Editing a minibinder against ribonuclease P protein

The starting design was a 68-residue minibinder that laid two helices against the protein component of ribonuclease P from Eubacteriales. All structures and outcomes described here were predicted by computation, and none was measured in an experiment.

Target sequence: MKKIHRLKKNAEFQRIYRKGSYIATKTLVAYIKPNNLKETRIGITVSKKYGKSVKRNRIRRLISESFRLLKDKVKPGYDIVFVARKTDTYEDAGLSSVMAVMSYMLDKLNVLEKEPK

Starting binder sequence: MTKEEIKKILQEIEDEQIDIGADVQDEVANHSGDDEISKFVREVAEIFYDISEALNKIRDIILEEIEQ

The two are predicted to dock like this:
């Protein structure tokens, strides 16, 4: 079973925000910075404007679950922070929609491994 | 105050720093151009991160002091 390694300290988030590269979509932003570790670590944050605590906790769980399902395709050696954003349009997020957006972002950031056929 | 209470307060401050950072980055993403407002938003973000880094250092000093 593959465990998700989490960023926990503010200094870790801050370094990634300031020194990393990013891609933004309507619903998520992904910040990325190479690390010198054997694993990829993720941080998950949710804008307070996103909604009340129940909604924020739900999107955190969806982001975490989406990454867990994609983890085997993700290159090691990166710190990634996902920020859930309030958008101009309201959409109820589900696992498949979050996973699709995340897969798109990870592909554009060049951190998805291509499996040989 | 007990060591445990101090640690809890410091953790609450760190959690708030992370949450505010998320809001700051959301604003940066909304203002990604070269116009005056976008430049201002990025300048404010850098000021926040400088203040936040000072808080990180203060927290480390306090945690070291209470642990001897």
């Amino acid at each position: 079973m593959k465990k998700i390694h989490r960023l926990k300290k503010n200094a870790e988030f801050q370094r990634i925000y300031r020194k990393g590269s990013y891609i933004a979509t309507k619903t998520l932003v992904a910040y990325i910075k190479p690390n010198n570790l054997k694993e990829t670590r993720i941080g998950i944050t949710v804008s307070k404007k996103y909604g009340k605590s129940v909604k924020r906790n739900r999107i955190r769980r969806l982001i975490s679950e989406s990454f867990r399902l994609l983890k085997d395709k993700v290159k090691p050696g990166y710190d990634i922070v996902f920020v859930a954003r309030k958008t101009d349009t309201y959409e109820d997020a589900g696992l498949s929609s979050v996973m699709a957006v995340m897969s798109y972002m990870l592909d554009k950031l060049n951190v998805l491994e291509k499996e040989p056929k | 105050m007990t060591k445990e209470e101090i640690k809890k307060i410091l953790q609450e401050i760190e959690d708030e720093q992370i949450d505010i950072g998320a809001d700051v980055q959301d604003e940066v993403a909304n203002h990604s151009g070269d116009d005056e407002i976008s430049k201002f938003v990025r300048e404010v973000a850098e000021i926040f991160y400088d203040i936040s880094e000072a808080l990180n250092k203060i927290r480390d000093i306090i945690l070291e002091e209470i642990e001897q």

Along the binder's first helix, E14, Q17 and I18 gathered around target N10, with I18 also reaching target F13. Binder A22 rested on target T45, and binder Q25 met target Y17 and Y31. The acidic residues E16, D26 and E27 of this helix formed salt bridges with target K48, R85 and K49, respectively. The second helix ran beside the target helix bearing N10, Q14, Y17 and R18, engaging it through binder E46, Y49, D50, S52 and N56. Each candidate was made from, and compared with, the best design so far, called the baseline.

Y49D, in the second helix, was strongly disfavored by the calculation. The tyrosine had lain against target Q14, Y17 and R18, with its backbone hydrogen-bonded to Q14, whereas the candidate could not be placed reliably. Aspartate probably could not replace the broad surface of the ring, even with an arginine nearby.

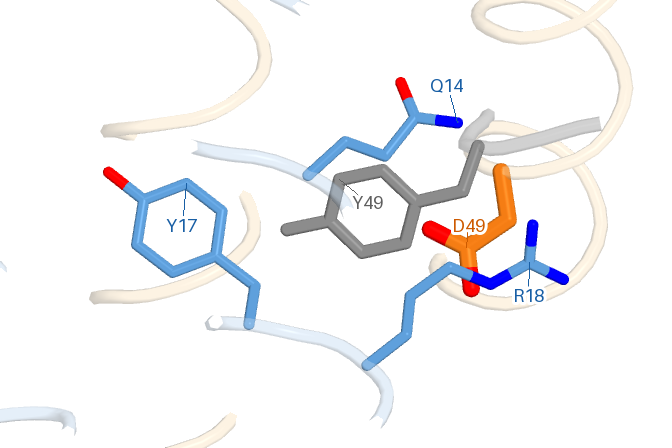
Y49D overlaid on the baseline pose, with the old side chain in gray, the new one in orange and target Q14, Y17 and R18 in blue. These views use one predicted model apiece and draw its polar contacts as dashes; the text follows the consensus of the predictions, so the two can differ.

E53D, a turn further along, left the modelled interaction about as strong as before. Glutamate had only grazed target Q14, while aspartate hydrogen-bonded to it and formed a salt bridge with target R18. The backbone bond from binder Y49 to Q14 disappeared, however, which may have offset the gain. The edit was not kept.

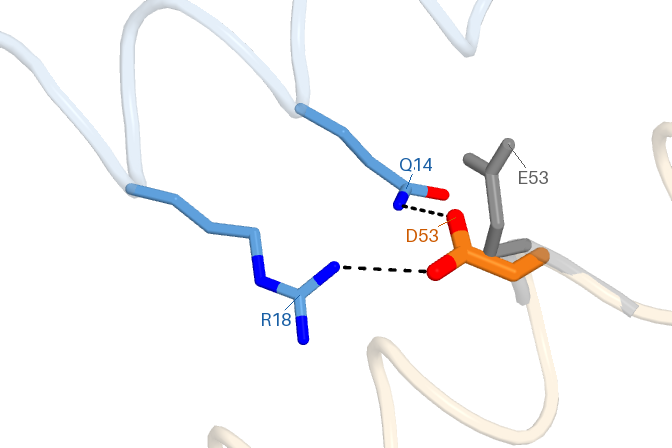
E53D beside target Q14 and R18.

I18L, in the first helix, made no appreciable difference to predicted binding and was set aside. Leucine touched target N10 and F13 just as isoleucine had, suggesting that this spot accepted either branching pattern in a hydrophobic side chain of that size.

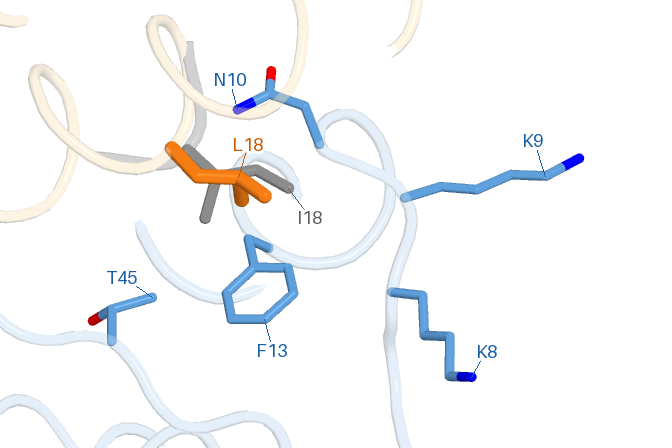
I18L among target K8, K9, N10, F13 and T45.

With D19E, also in the first helix, the calculation again showed no preference. Both acids leaned on target K48, and binder D23 picked up a contact with the same lysine. The extra length brought no evident benefit, so the starting design remained the baseline.

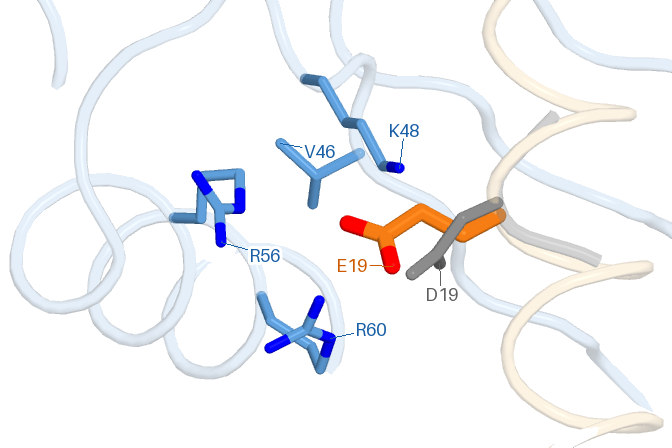
D19E with target V46, K48, R56 and R60.

N56S, in the second helix, gave a poorer predicted binder. The asparagine had hydrogen-bonded to target N10, and with serine no dependable arrangement of the complex emerged. Serine can also form hydrogen bonds, but it may have been too short to make this one.

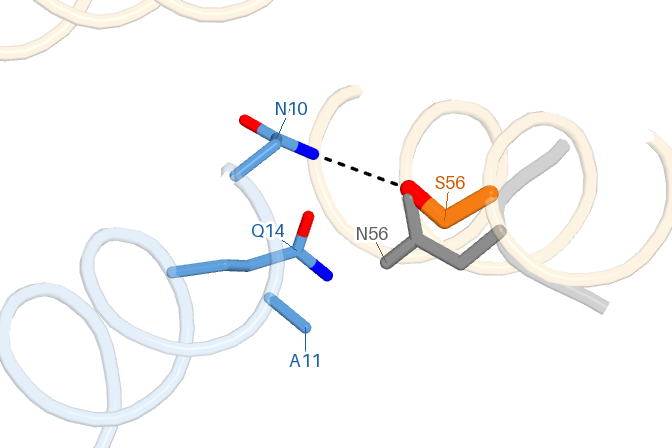
N56S near target N10, A11 and Q14.

The modelled interaction got weaker with E14Q in the first helix. Glutamine still touched target N10 and hydrogen-bonded to its backbone, but the contact with target K9 was gone. Since the two side chains are nearly the same shape, the likely cost was the loss of negative charge beside that lysine.

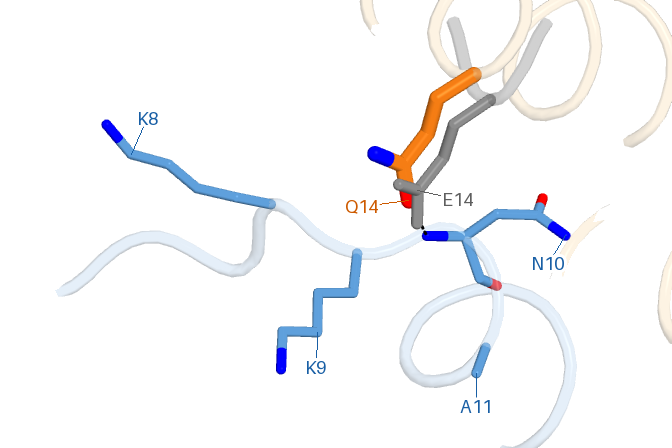
E14Q alongside target K8, K9, N10 and A11.

N56L was predicted to destabilize the complex greatly. The candidate's position on the target was uncertain, so its contacts could not be read. Leucine is close to asparagine in size but cannot make its side-chain hydrogen bond to target N10, which pointed to a need for polarity here.

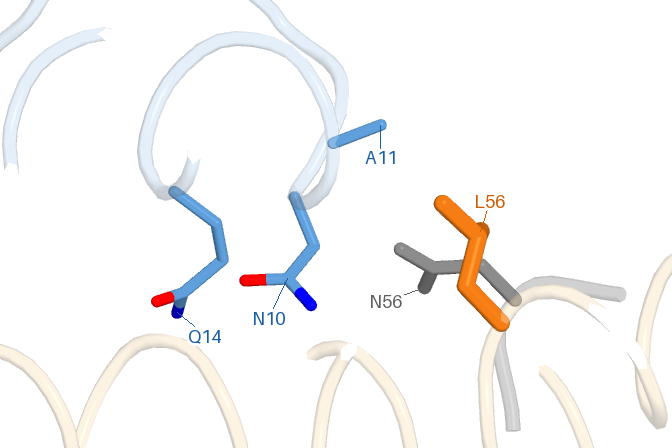
N56L with target N10, A11 and Q14.

N56D was favored by the calculation and became the baseline. Aspartate preserved the hydrogen bond to target N10, although binder Y49 lost its contact with target Y17. The contacts alone did not explain the gain. Plausibly, aspartate kept the reach and polarity of asparagine while adding a charge suited to this basic target.

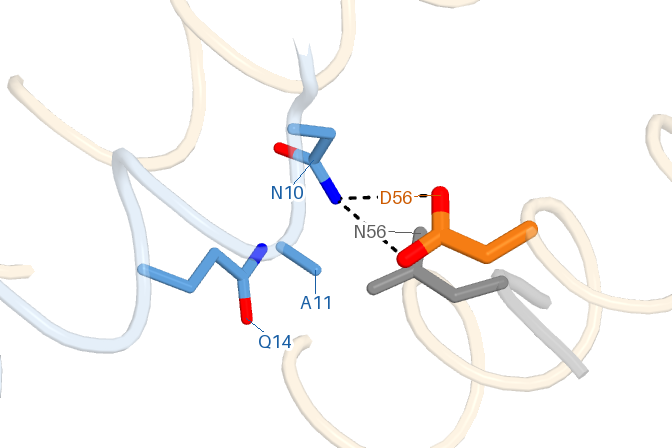
N56D facing target N10, A11 and Q14.

D19L, made on the design carrying N56D, produced a much poorer predicted binder. In this baseline, binder D19 formed a salt bridge with target R56, and the leucine candidate had no trustworthy placement. Removing the acid while it was paired with an arginine may have been the problem.

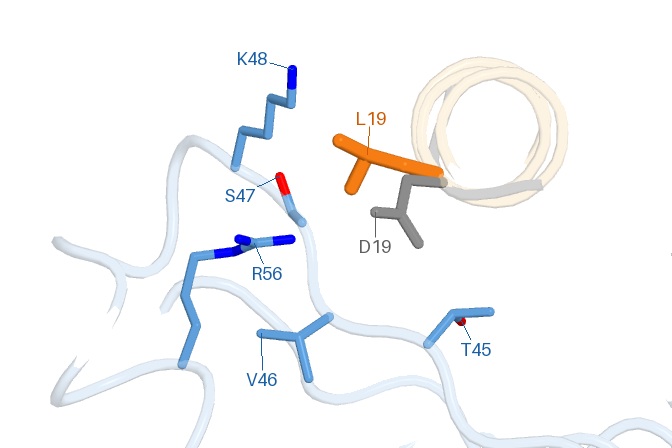
D19L overlaid on the baseline pose, with target T45, V46, S47, K48 and R56.

The calculation also heavily disfavored D19Y. Tyrosine likewise could not supply the salt bridge to target R56, and the binding geometry was left unresolved. Its bulk may have added to the difficulty, but that could not be separated from the loss of charge.

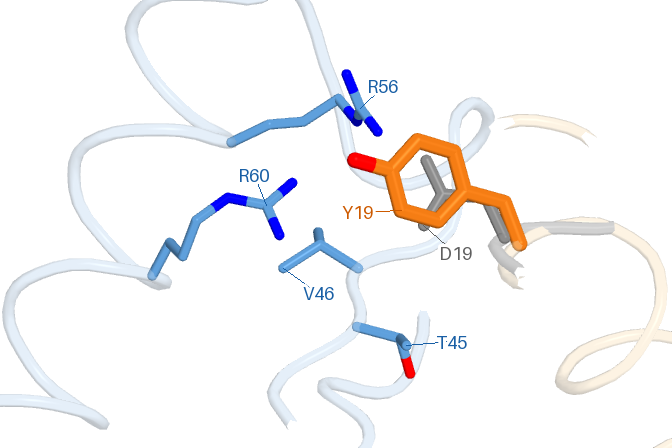
D19Y superimposed on the baseline pose, near target T45, V46, R56 and R60.

E14K made the modelled interaction far weaker. Glutamate had sat against target K9 and N10 and bonded to the N10 backbone, while the lysine candidate found no well-defined fit. A positive charge would be expected to repel K9, consistent with charge reversal costing more than the neutral glutamine had.

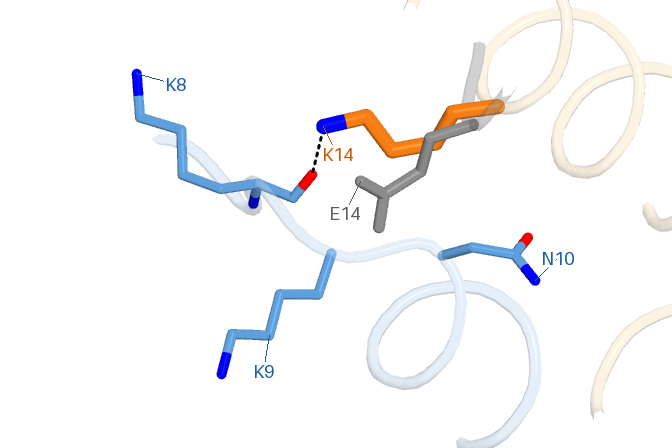
E14K next to target K8, K9 and N10.

I18A was predicted to be severely destabilizing to the complex. Isoleucine had nestled against target N10 and F13, with its backbone hydrogen-bonded to target Y17. The candidate's contacts could not be assigned with confidence, but a methyl group was presumably too small to cover the phenylalanine as isoleucine and leucine had.

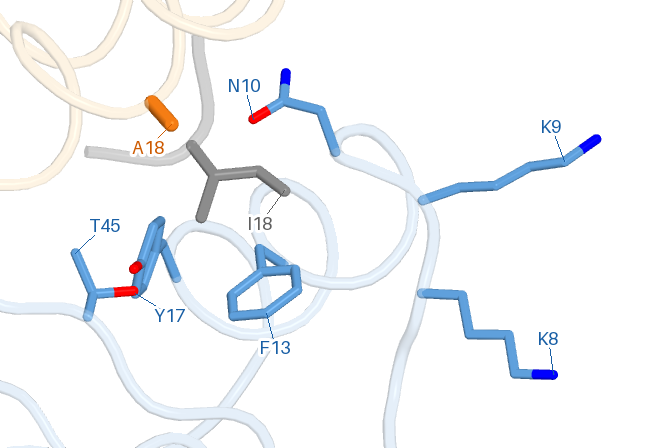
I18A surrounded by target K8, K9, N10, F13, Y17 and T45.

I18H, too, was a far poorer predicted binder, and it yielded no reliable model of the complex. Histidine has more bulk than alanine, but its flat, polar ring was apparently no substitute for an aliphatic chain against target N10 and F13. The baseline still carried only N56D.

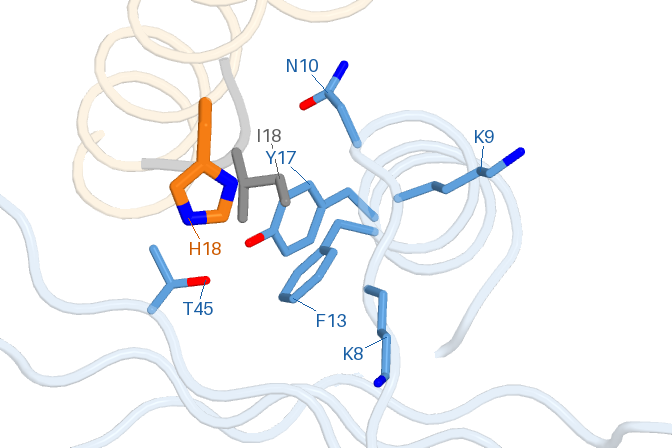
I18H with target K8, K9, N10, F13, Y17 and T45.

D26L, in the first helix, was predicted to stabilize the complex and was carried forward. The salt bridge to target R85 gave way to packing against both R85 and V29, a target strand residue. An exposed ion pair often contributes little because water competes for both partners, so covering the valine may have been worth more.

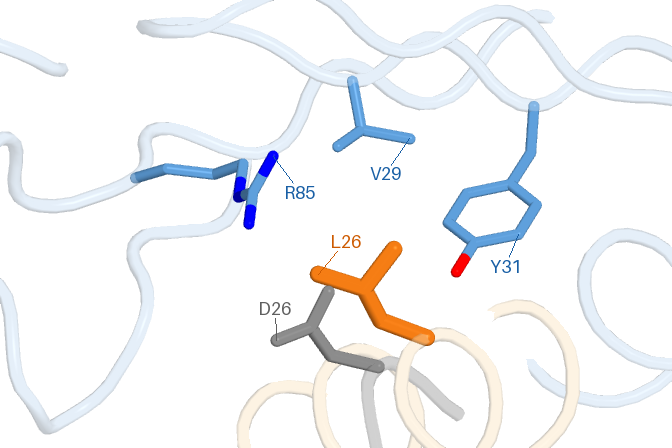
D26L beside target V29, Y31 and R85.

D19L was tried again, now on N56D+D26L, and this time the modelled interaction got stronger. In this baseline, binder D19 had been hydrogen-bonded to target T45 instead of paired with target R56. Leucine settled against target V46, S47 and K48, and the backbone of binder Q17 gained a hydrogen bond to target Q14. Meanwhile, binder D23 lost its packing against target S47 and its hydrogen bonds to S47 and the K48 backbone.

Only D26L distinguished this candidate from the earlier D19L attempt. It may have shifted the helix enough that the acid became dispensable and leucine could pack usefully. The baseline became N56D+D26L+D19L.

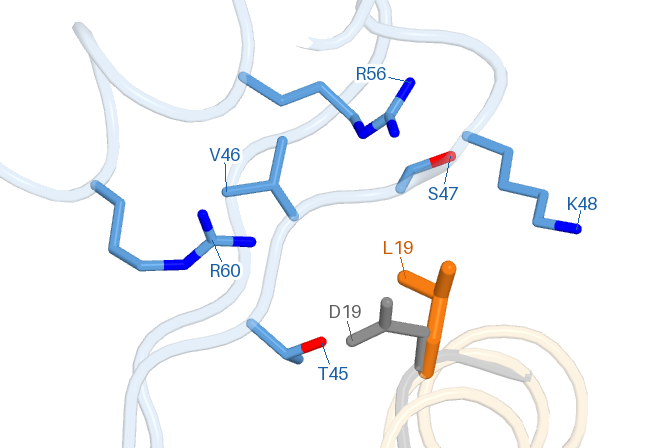
D19L among target T45, V46, S47, K48, R56 and R60.

A22W, on the same face of the first helix, was disfavored by the calculation. Alanine had fitted against target Y17 and V83, with a backbone hydrogen bond to target Y31. Tryptophan contacted those residues too and bonded to Y31, but binder Q25 lost touch with Y31 and binder A29 with target Y22. The large ring seemed to make room for itself at its neighbors' expense.

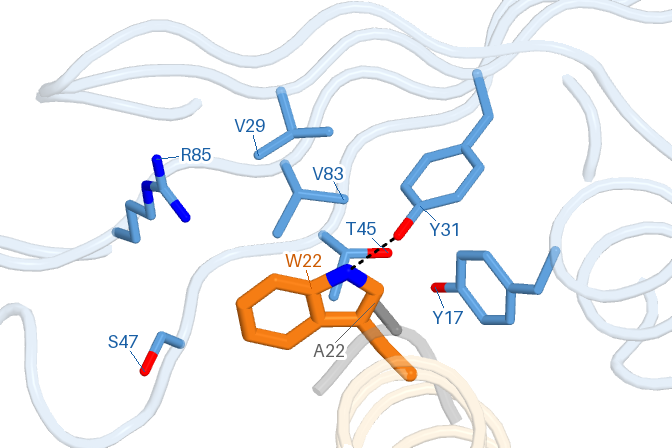
A22W with target Y17, V29, Y31, T45, S47, V83 and R85.

D23E, at the adjacent position, gave a better predicted binder and joined the baseline. Both aspartate and glutamate made only glancing contact with target S47, so the contacts offered no explanation for the improvement.

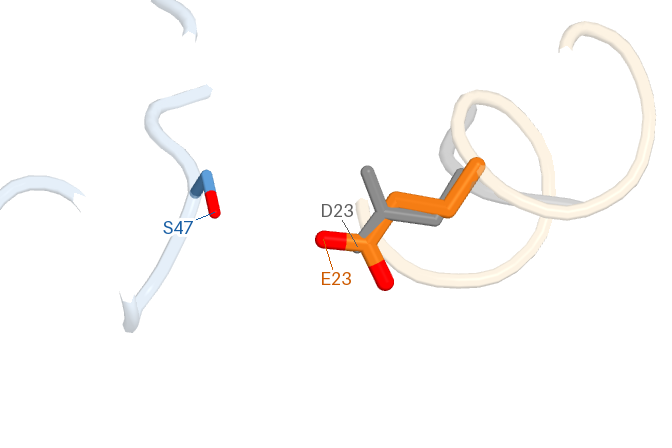
D23E near target S47.

K8E, early in the binder's first helix, was essentially neutral in the calculation and was not adopted. Neither side chain had a lasting contact with the target. Making the binder more negative away from the interface was apparently not enough to help.

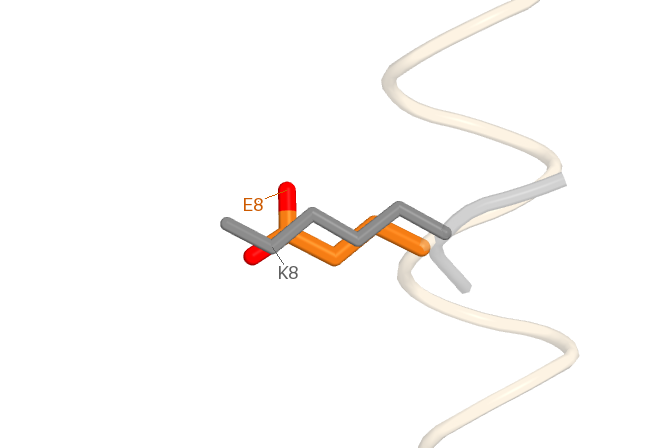
K8E on the binder, with no target residue close enough to be drawn.

Q25I, in the first helix, sharply weakened the modelled interaction and was discarded. Glutamine had rested against target Y17 and Y31, but the isoleucine candidate could not be positioned with any certainty. A side chain branching close to the backbone may have fitted these tyrosines less well than a long, flexible one with a polar tip.

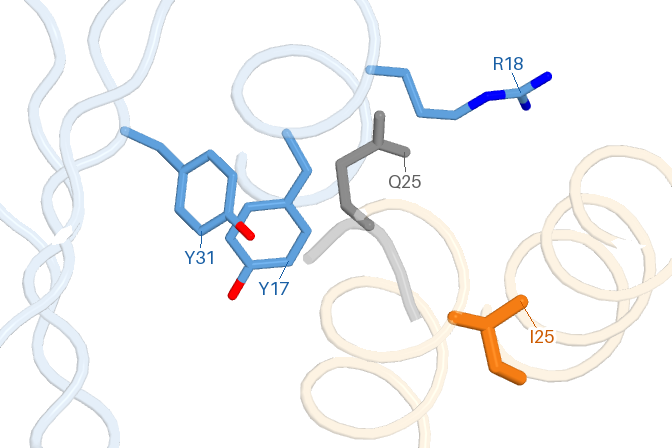
Q25I overlaid on the baseline pose, with target Y17, R18 and Y31.

The best design overall was D19L+D23E+D26L+N56D. It was a far better predicted binder than the starting design, and its interface was modelled with confidence.

Final binder sequence: MTKEEIKKILQEIEDEQILIGAEVQLEVANHSGDDEISKFVREVAEIFYDISEALDKIRDIILEEIEQ

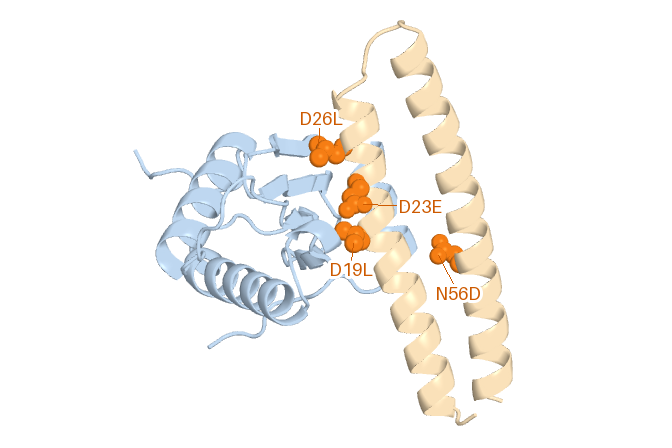
The whole final complex, with the target in pale blue, the binder in pale orange and the side chains changed from the start as orange spheres.

Taken together, the predictions favored a binder that held the region around target N10 with both helices. Binder position 14 did best as glutamate beside target K9, with a neutral replacement disfavored and a positive one much more so. Position 18 needed a sizeable aliphatic side chain, isoleucine or leucine, against target F13, and tolerated neither alanine nor histidine. On the second helix, the calculation preferred tyrosine to aspartate at position 49, next to target R18. At position 56 it favored a side chain that could hydrogen-bond to target N10, with aspartate ahead of asparagine, and serine and leucine behind both.

Toward the target's strands, the predictions favored close hydrophobic packing without crowding. In the final model, binder L19 lay on target V46 and S47, while binder L26 had come to rest on target Y22 with its backbone bonded to target Y31. Binder position 22 was better left as alanine than enlarged to tryptophan, position 25 much better as glutamine than isoleucine, and position 23 better as glutamate than aspartate for reasons that remained unclear. The calculation did not support replacing interface acids indiscriminately: leucine at binder position 19 was strongly disfavored while the aspartate there paired with target R56, and favored only once binder L26 was in place.